# A nanobody against a Bacteroidales collagenase-like protease

The target was a collagenase-like protease from a Bacteroidales bacterium, and the sequence used may be just one domain of it. The site combined strands and loops with a short helical stretch, offering aromatic and aliphatic surface alongside polar and charged side chains.

Target sequence: MFNRGFWDGYYLGRRLGEWSQRHSSSATKRKEFIGIATNYFSNLEVGEFVVQTGEINIGDEIIIMGPTTGVLETCITEIHNNHGKAEKAVKGEVFAVRVPDKIRRNDKLYKLVLNT

Starting nanobody: EVQLVESGGGLVQAGESLRLSCAASGSISSIKDMGWYRQPPGKQREGVAAIIVFGFINYAESVKGRFAISKANAKNTVYLQMNSLRPEDTAVYYCKVDENFRSYWGQGTQVTVSS

Computed backbone of the complex, before any changes:
């Protein structure tokens, strides 16, 4: 019953702050800061962000962090901008993606990158 | 503060159509995020259709091909066109609009479909 109440569906991510187990393998990942949250659209659980540095691509694993939000992790399966679906978002662009839980204004967006 | 008023509900026969409206007023510049929900008798409220900026649109599987969501930005109004209505579509229909990280709900409009 606890899937934000209204739509059949599975979370595409998880809330890391509420997850008591970390499953780390042999690879080490680091967070790369990308930008900040600028809006949240609760009807379909979509977050809006602005890219302040680097870029975001389909397939990237992302982390959203904020003092009230905590830590959310998900994988990007679609990117949307003012022109519809896109393959990526780069510095200066506003984009939207589905997120696993409510986010707040100025939550920080990171992507996970390998340190191999 | 945002106020929402649903209208267009009523009693209809199976196979007929209705068009619901949700008009937004108050502290809102434009509708960026809107959804229609329904609560059938004795059941929990469920999503029906939603439309969000950036091209996000979704429908519940049970209404795909029969219902269509749309909006008129100049009127701050969203619509739900409901075609080929069935008795199982009987419910109180609600709109929900997000503005500035807050959600607002309408009071609902009753739709009753008789067989």

Every structure and binding effect described here was calculated, and none was measured. Residues are numbered sequentially along each chain, without an antibody numbering scheme. Each candidate was made from the working design, the best so far, and compared with it.

## The three binding loops

The first candidate had methionine in place of Gly35 and serine in place of Asn58. In the nanobody, Gly35 had grazed target Asn43, and Asn58 had rested on target Leu44. The result was a predicted loss. Met35 pressed against Asn43, Ser58 hardly reached Leu44, and the nanobody shifted, its framework Tyr37 and Arg45 leaving target Phe6. Either mutation could have been responsible.

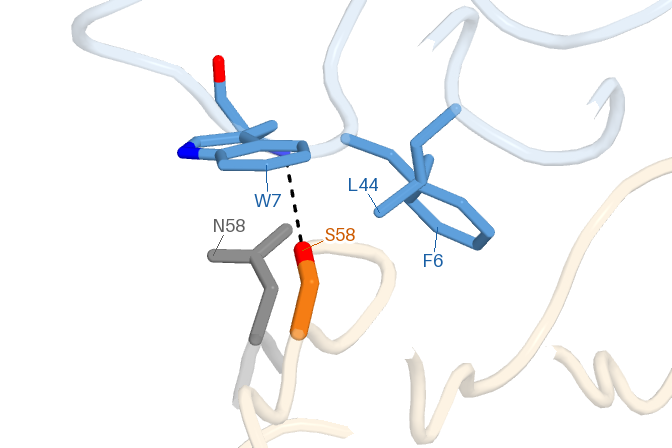
Serine in place of Asn58 near target Phe6, Trp7 and Leu44, with the old side chain gray, the new one orange and target residues blue. In every panel, a dashed line is a polar contact in that particular model; the description keeps to bonds found in a majority of the models.

Next came threonine in place of Asp98 and leucine in place of Phe101, both in CDR3. Asp98 had hydrogen-bonded to the side chain and backbone of target Ser42, while Phe101 had lain across target Thr38, Asn39, Tyr40, Arg104 and Arg105. The calculation strongly disfavored the pair. It found no reliable binding arrangement, leaving no contacts to interpret.

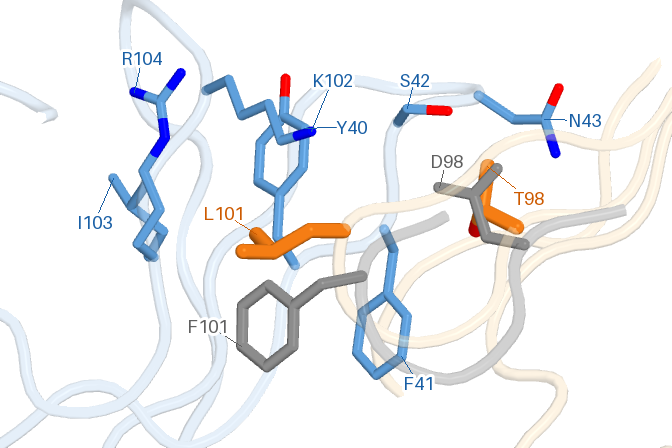
Threonine in place of Asp98 and leucine in place of Phe101, overlaid on the earlier pose near target Tyr40, Ser42 and Arg104.

Another candidate carried serine in place of Asp33 and methionine in place of Phe54. Asp33 had touched target Phe41 and hydrogen-bonded to Ser42 and Asn43. Phe54 had sat among target Phe41, Glu48, Asn81, Asn82 and Ala96. The predicted loss was large, and the nanobody could not be placed with confidence. Shortening a polar anchor and removing a ring were both plausible causes.

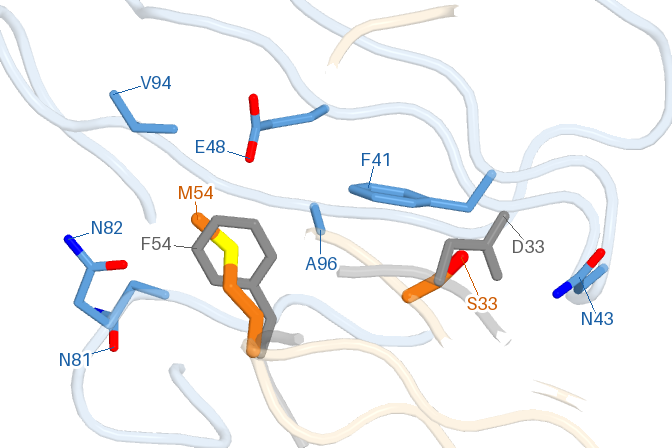
Serine in place of Asp33 and methionine in place of Phe54, with target Phe41, Asn43, Asn81 and Ala96.

Tyrosine in place of Phe101 added only a hydroxyl to the ring lying between the target's Tyr40 strand and Arg105 loop. It was predicted to destabilize the complex greatly. Tyr101 gained a hydrogen bond to the Arg105 backbone but left Thr38, and the nanobody's Asn100 and Ser103 lost their bonds to target Arg105 and Ser42. Accommodating the hydroxyl probably pulled the loop out of register.

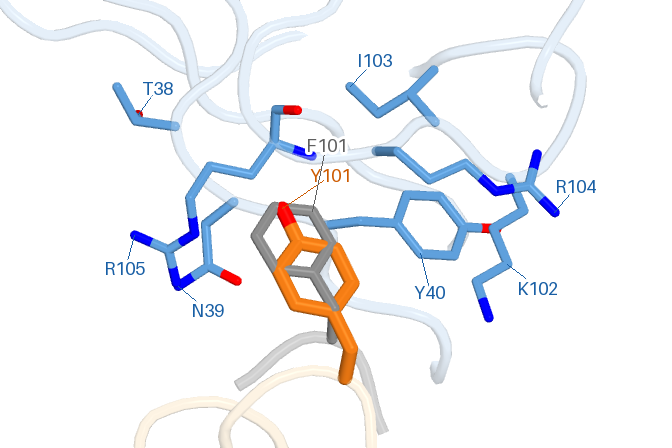
Tyrosine in place of Phe101, with target Thr38, Asn39, Tyr40, Arg104 and Arg105.

In CDR2, serine in place of Ile52 changed a side chain that had nestled against target Phe41, Leu44 and Val46. The calculation disfavored it. Ser52 only brushed Leu44, and the neighboring Val53 came off target Phe41. A small polar residue presumably left this hydrophobic patch poorly covered.

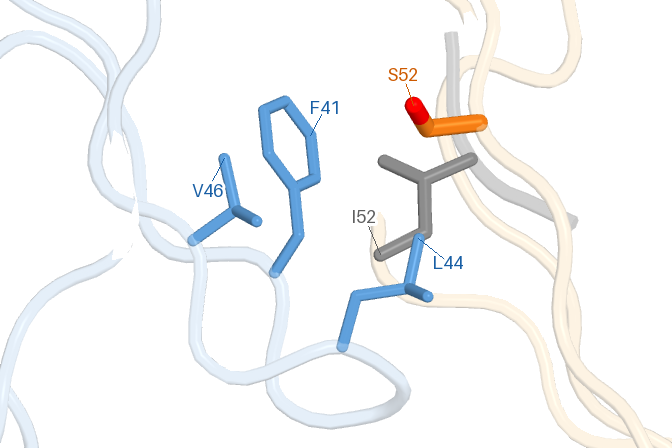
Serine in place of Ile52, with target Phe41, Leu44 and Val46.

## The surface around target Trp7 and Asn43

Asparagine in place of Asp33 was combined with tyrosine in place of Ala50. The aspartate had bonded to target Ser42 and Asn43, and the alanine had fitted against target Trp7 and Leu44. A large predicted loss followed, with no dependable model of the complex. The tyrosine may have been too bulky, or the aspartate's charge may have mattered.

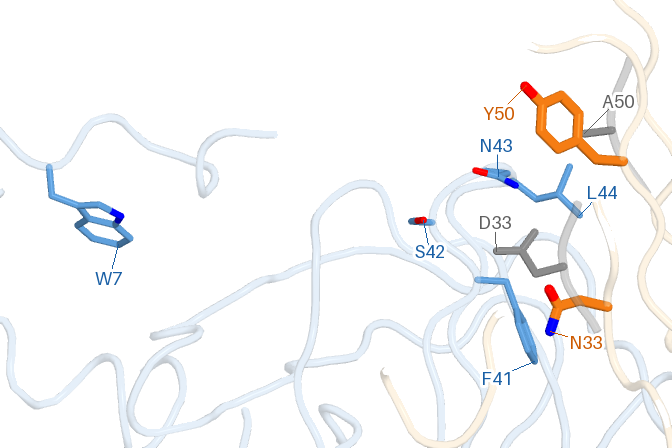
Asparagine in place of Asp33 and tyrosine in place of Ala50, with target Trp7, Ser42, Asn43 and Leu44.

Serine in place of Tyr59 removed a ring that had only skimmed target Trp7. Predicted binding was essentially unchanged, and the working design kept its tyrosine. Ser59 made the same marginal contact, suggesting that this position contributed little.

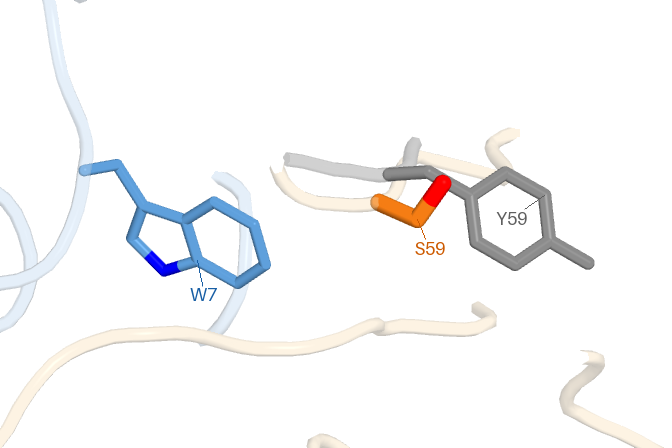
Serine in place of Tyr59, with target Trp7.

Tyrosine in place of Gly35 put a large ring where the nanobody had lightly touched target Asn43. This was heavily disfavored by the calculation, which settled on no trustworthy pose. There was probably little room beside Asn43, a reading consistent with the shift seen in the methionine candidate.

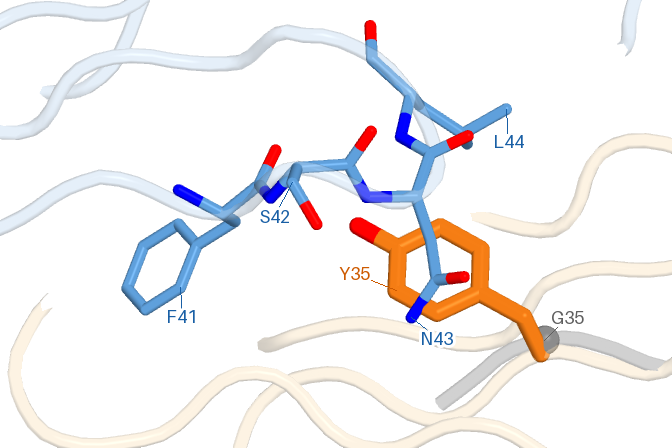
Tyrosine in place of Gly35, overlaid on the earlier pose near target Phe41, Ser42, Asn43 and Leu44.

## The patches around target Arg105 and Arg98

With glutamine in place of Phe101, a flexible amide replaced the ring that had spanned target Thr38 to Tyr40, Arg104 and Arg105. The predicted loss was large. Gln101 found no lasting partner, and the hydrogen bonds from nanobody Asn100 and Ser103 disappeared again. A polar side chain seemed unable to seat the loop here.

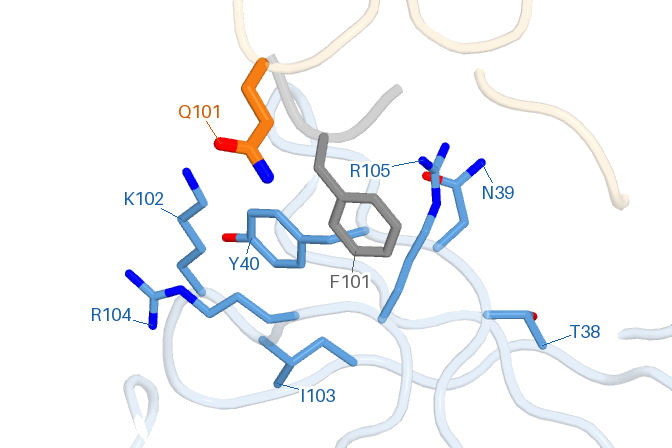
Glutamine in place of Phe101, with target Thr38, Tyr40, Arg104 and Arg105.

The following candidate had histidine in place of Phe56 and glutamate in place of Asp98. Phe56 had covered target Val46, His80, Ala96 and Arg98, and nanobody Asp98 had gripped target Ser42. Together they were predicted to destabilize the complex severely. His56 contacted only Leu44, Glu98 kept a bond to Ser42 but not to its backbone, and the nanobody moved, releasing target Phe6 from its framework. The more polar ring or the longer acid could each have upset the fit.

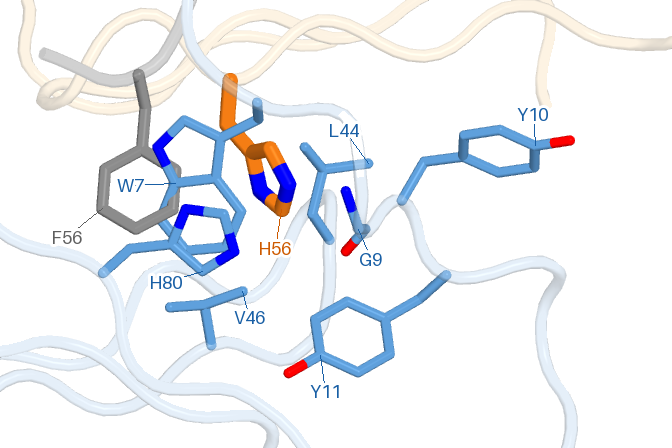
Histidine in place of Phe56, with target Trp7, Leu44, Val46 and His80.

Glutamate in place of Asn58 lengthened and charged a side chain that had leaned on target Leu44. This brought a predicted gain and became the working design. Glu58 retained Leu44 and formed a salt bridge with target Arg98, so its extra reach and complementary charge were the likely explanation.

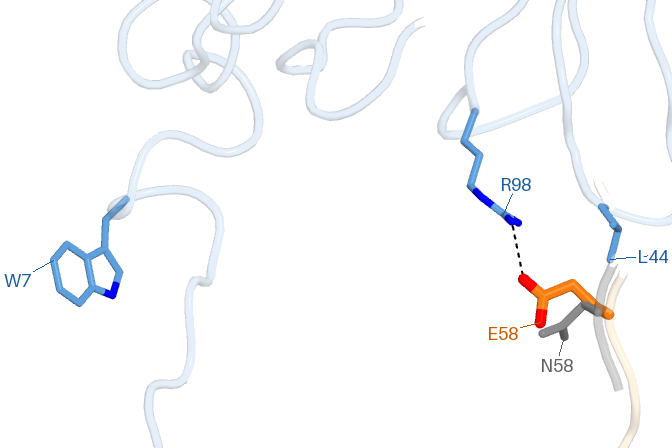
Glutamate in place of Asn58, with target Trp7, Leu44 and Arg98.

Back in CDR3, glutamate in place of Phe101 came with glycine in place of Ser103. The ring had lain against the target's Tyr40 strand and Arg105 loop, and the serine had bonded to target Ser42. The calculation disfavored the combination. Glu101 merely grazed target Lys102 and Arg105, and Gly103 held no contact. Nearby positive charges evidently did not guarantee an acid a salt bridge.

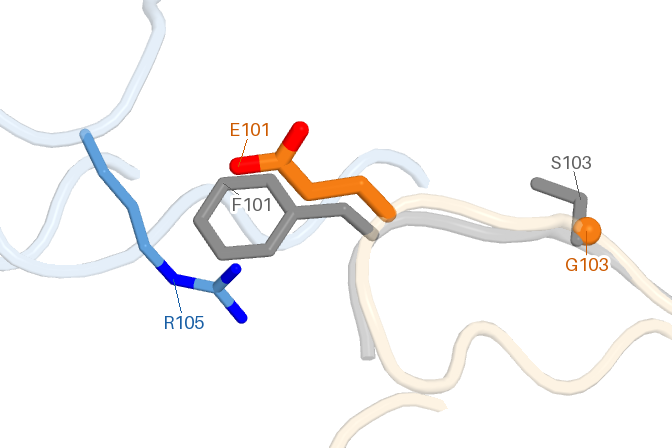
Glutamate in place of Phe101 and glycine in place of Ser103 near target Arg105, with the old nanobody overlaid on the new pose.

Aspartate in place of Asn100 and glycine in place of Phe101 altered both the hydrogen-bond partner of target Arg105 and the ring beside it. The outcome was a predicted loss. Neither new residue stayed on the target, and nanobody Ser103 let go of target Ser42. The loop tip had apparently disengaged, though the cause could not be assigned to one mutation.

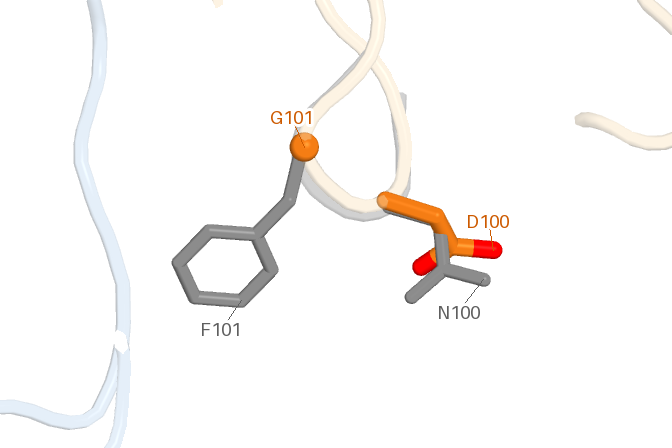
Aspartate in place of Asn100 and glycine in place of Phe101, with the old nanobody overlaid on the new pose and no target residue near enough to draw.

In CDR2, leucine in place of Gly55 accompanied tryptophan in place of Glu58. The glycine had just reached target His80, and the glutamate had touched target Leu44 and paired with Arg98. The pair was predicted to destabilize the complex. Leu55 met target Gly84, and Trp58 met target Phe2, Phe6 and Leu44. However, the salt bridge was gone and nanobody Phe56 had left target Ala96 and Arg98, which probably outweighed the new packing.

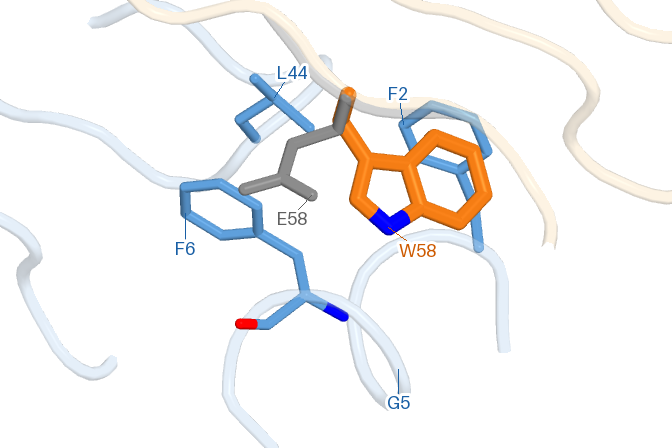
Tryptophan in place of Glu58 near target Phe2, Phe6 and Leu44, with the old nanobody overlaid on the new pose.

Leucine in place of Asn100 made the residue that had bonded to target Arg105 hydrophobic. The calculation strongly disfavored it and gave no credible pose. Leucine cannot accept that hydrogen bond, but this seems an incomplete explanation, since other candidates had lost the bond and still docked.

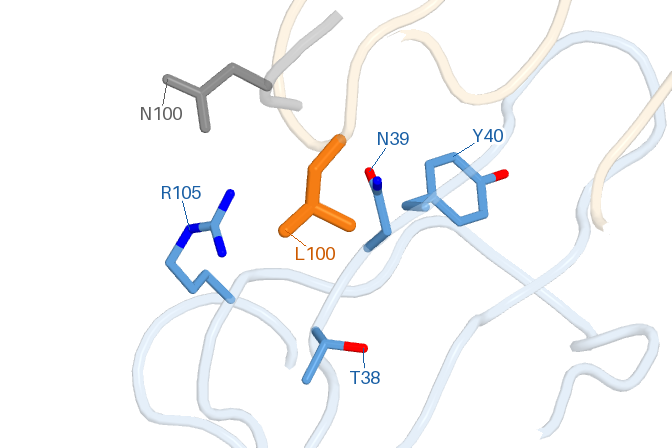
Leucine in place of Asn100, overlaid on the earlier pose near target Thr38, Tyr40 and Arg105.

Tryptophan in place of Phe56 enlarged the ring over target Val46, His80, Ala96 and Arg98. It was predicted to stabilize the complex and was carried forward. Trp56 kept those partners and added target Leu44, Glu78 and Val97, so the broader indole probably filled the surface better. Nearby, nanobody Phe54 exchanged target Phe41 and Glu48 for Phe95 and lost its backbone bond to His80, while nanobody Glu58 came close to the like-charged target Glu78.

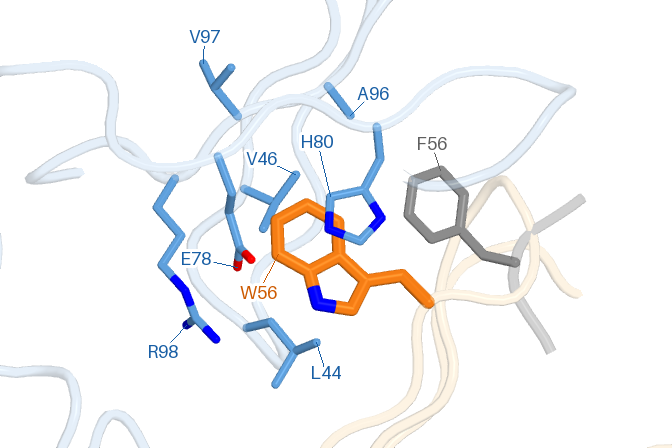
Tryptophan in place of Phe56, with target Leu44, Val46, Glu78, His80, Ala96 and Arg98.

## Around target Asn43 and the CDR3 tip

Alanine in place of Met34 was paired with aspartate in place of Gly55. Met34 had only brushed target Asn43, and Gly55 by then had no consistent partner. The calculation favored this candidate, and both mutations entered the working design. Neither residue made a new contact, although nanobody Ala50 now met target Asn43 and Phe101 met target Ile103. The contacts did not clearly explain the gain.

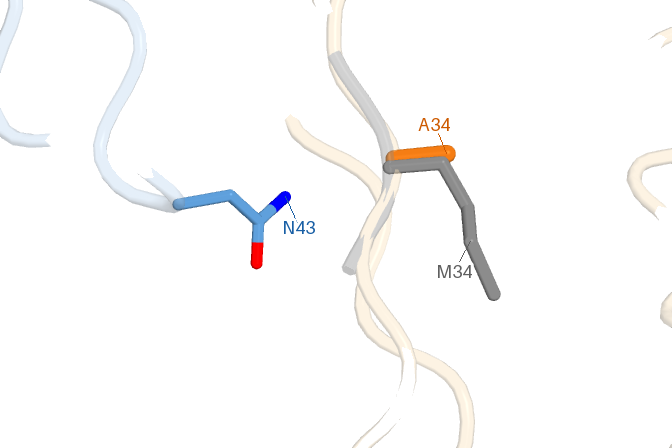
Alanine in place of Met34, with target Asn43.

Then came glycine in place of Ala34 and histidine in place of Ala50. Ala34 had skimmed target Asn43, while Ala50 had been tucked against target Phe6, Asn43 and Leu44. This gave a predicted loss. His50 lacked the Phe6 contact, and nanobody Lys96 no longer leaned on target Asn43. Crowding at position 50 would also fit the earlier tyrosine candidate, but neither ring was tested alone.

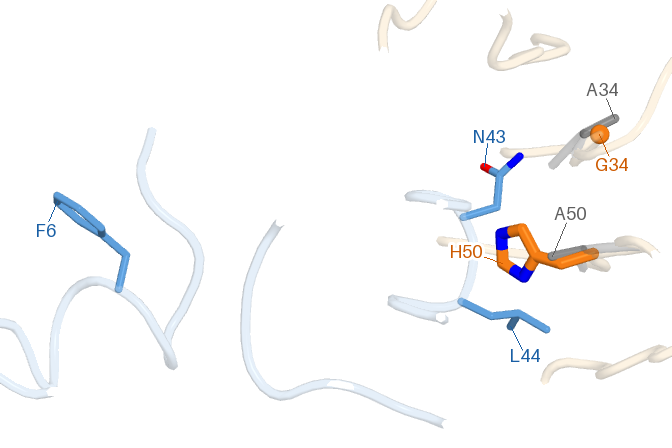
Glycine in place of Ala34 and histidine in place of Ala50, with target Phe6, Asn43 and Leu44.

Isoleucine in place of Phe101 replaced a ring that now contacted target Thr38 to Tyr40 and Ile103 to Arg105, with a backbone bond to Lys102. The calculation was indifferent, and phenylalanine stayed. Ile101 touched only Arg105, so the contacts did not explain this tolerance. Nonpolar character may have mattered more than the ring, at least in this background, since the earlier leucine had come with a second mutation.

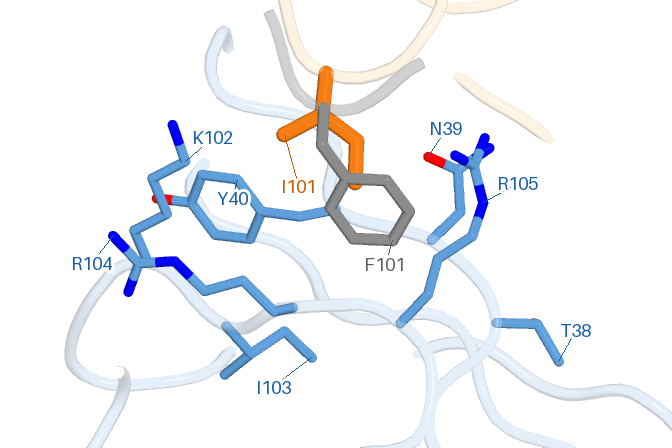
Isoleucine in place of Phe101, with target Thr38, Tyr40, Ile103 and Arg105.

## What the target wants from a binder

The best design carried alanine in place of Met34, aspartate in place of Gly55, tryptophan in place of Phe56 and glutamate in place of Asn58. It showed a large predicted gain over the start, with a confidently modelled interface.

Final nanobody: EVQLVESGGGLVQAGESLRLSCAASGSISSIKDAGWYRQPPGKQREGVAAIIVFDWIEYAESVKGRFAISKANAKNTVYLQMNSLRPEDTAVYYCKVDENFRSYWGQGTQVTVSS

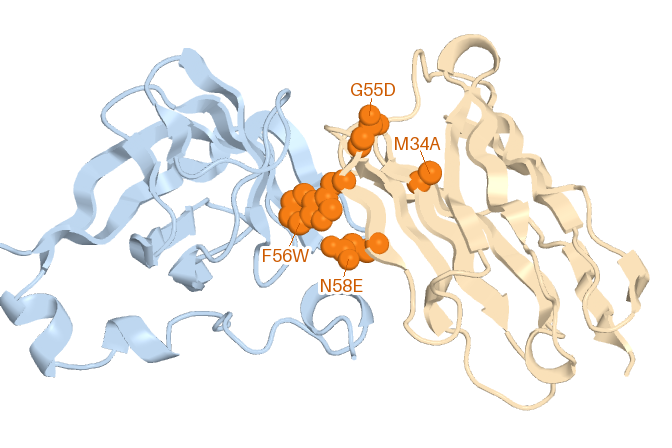
The final complex, with the target pale blue, the nanobody pale orange and the side chains that differ from the start as orange spheres.

The predictions favored a hydrophobic CDR2, with Ile52 on target Phe41, Leu44 and Val46, and a broad aromatic at position 56 reaching target His80, Ala96 and Arg98. Beside it, they favored a glutamate at position 58 to pair with Arg98. Phe54 and the polar network from nanobody Asp33, Tyr37, Lys96, Asp98 and Ser103 to target Ser42 and Asn43 persisted in the final model, though none was mutated alone. Near target Arg105, the calculation preferred asparagine to leucine at position 100 and accepted phenylalanine or isoleucine at 101.

The predictions argued against serine at nanobody position 52, polar side chains at 101 (even tyrosine), and bulk at 35 and possibly 50. Position 59 appeared tolerant, and the gain from positions 34 and 55 belonged only to the pair.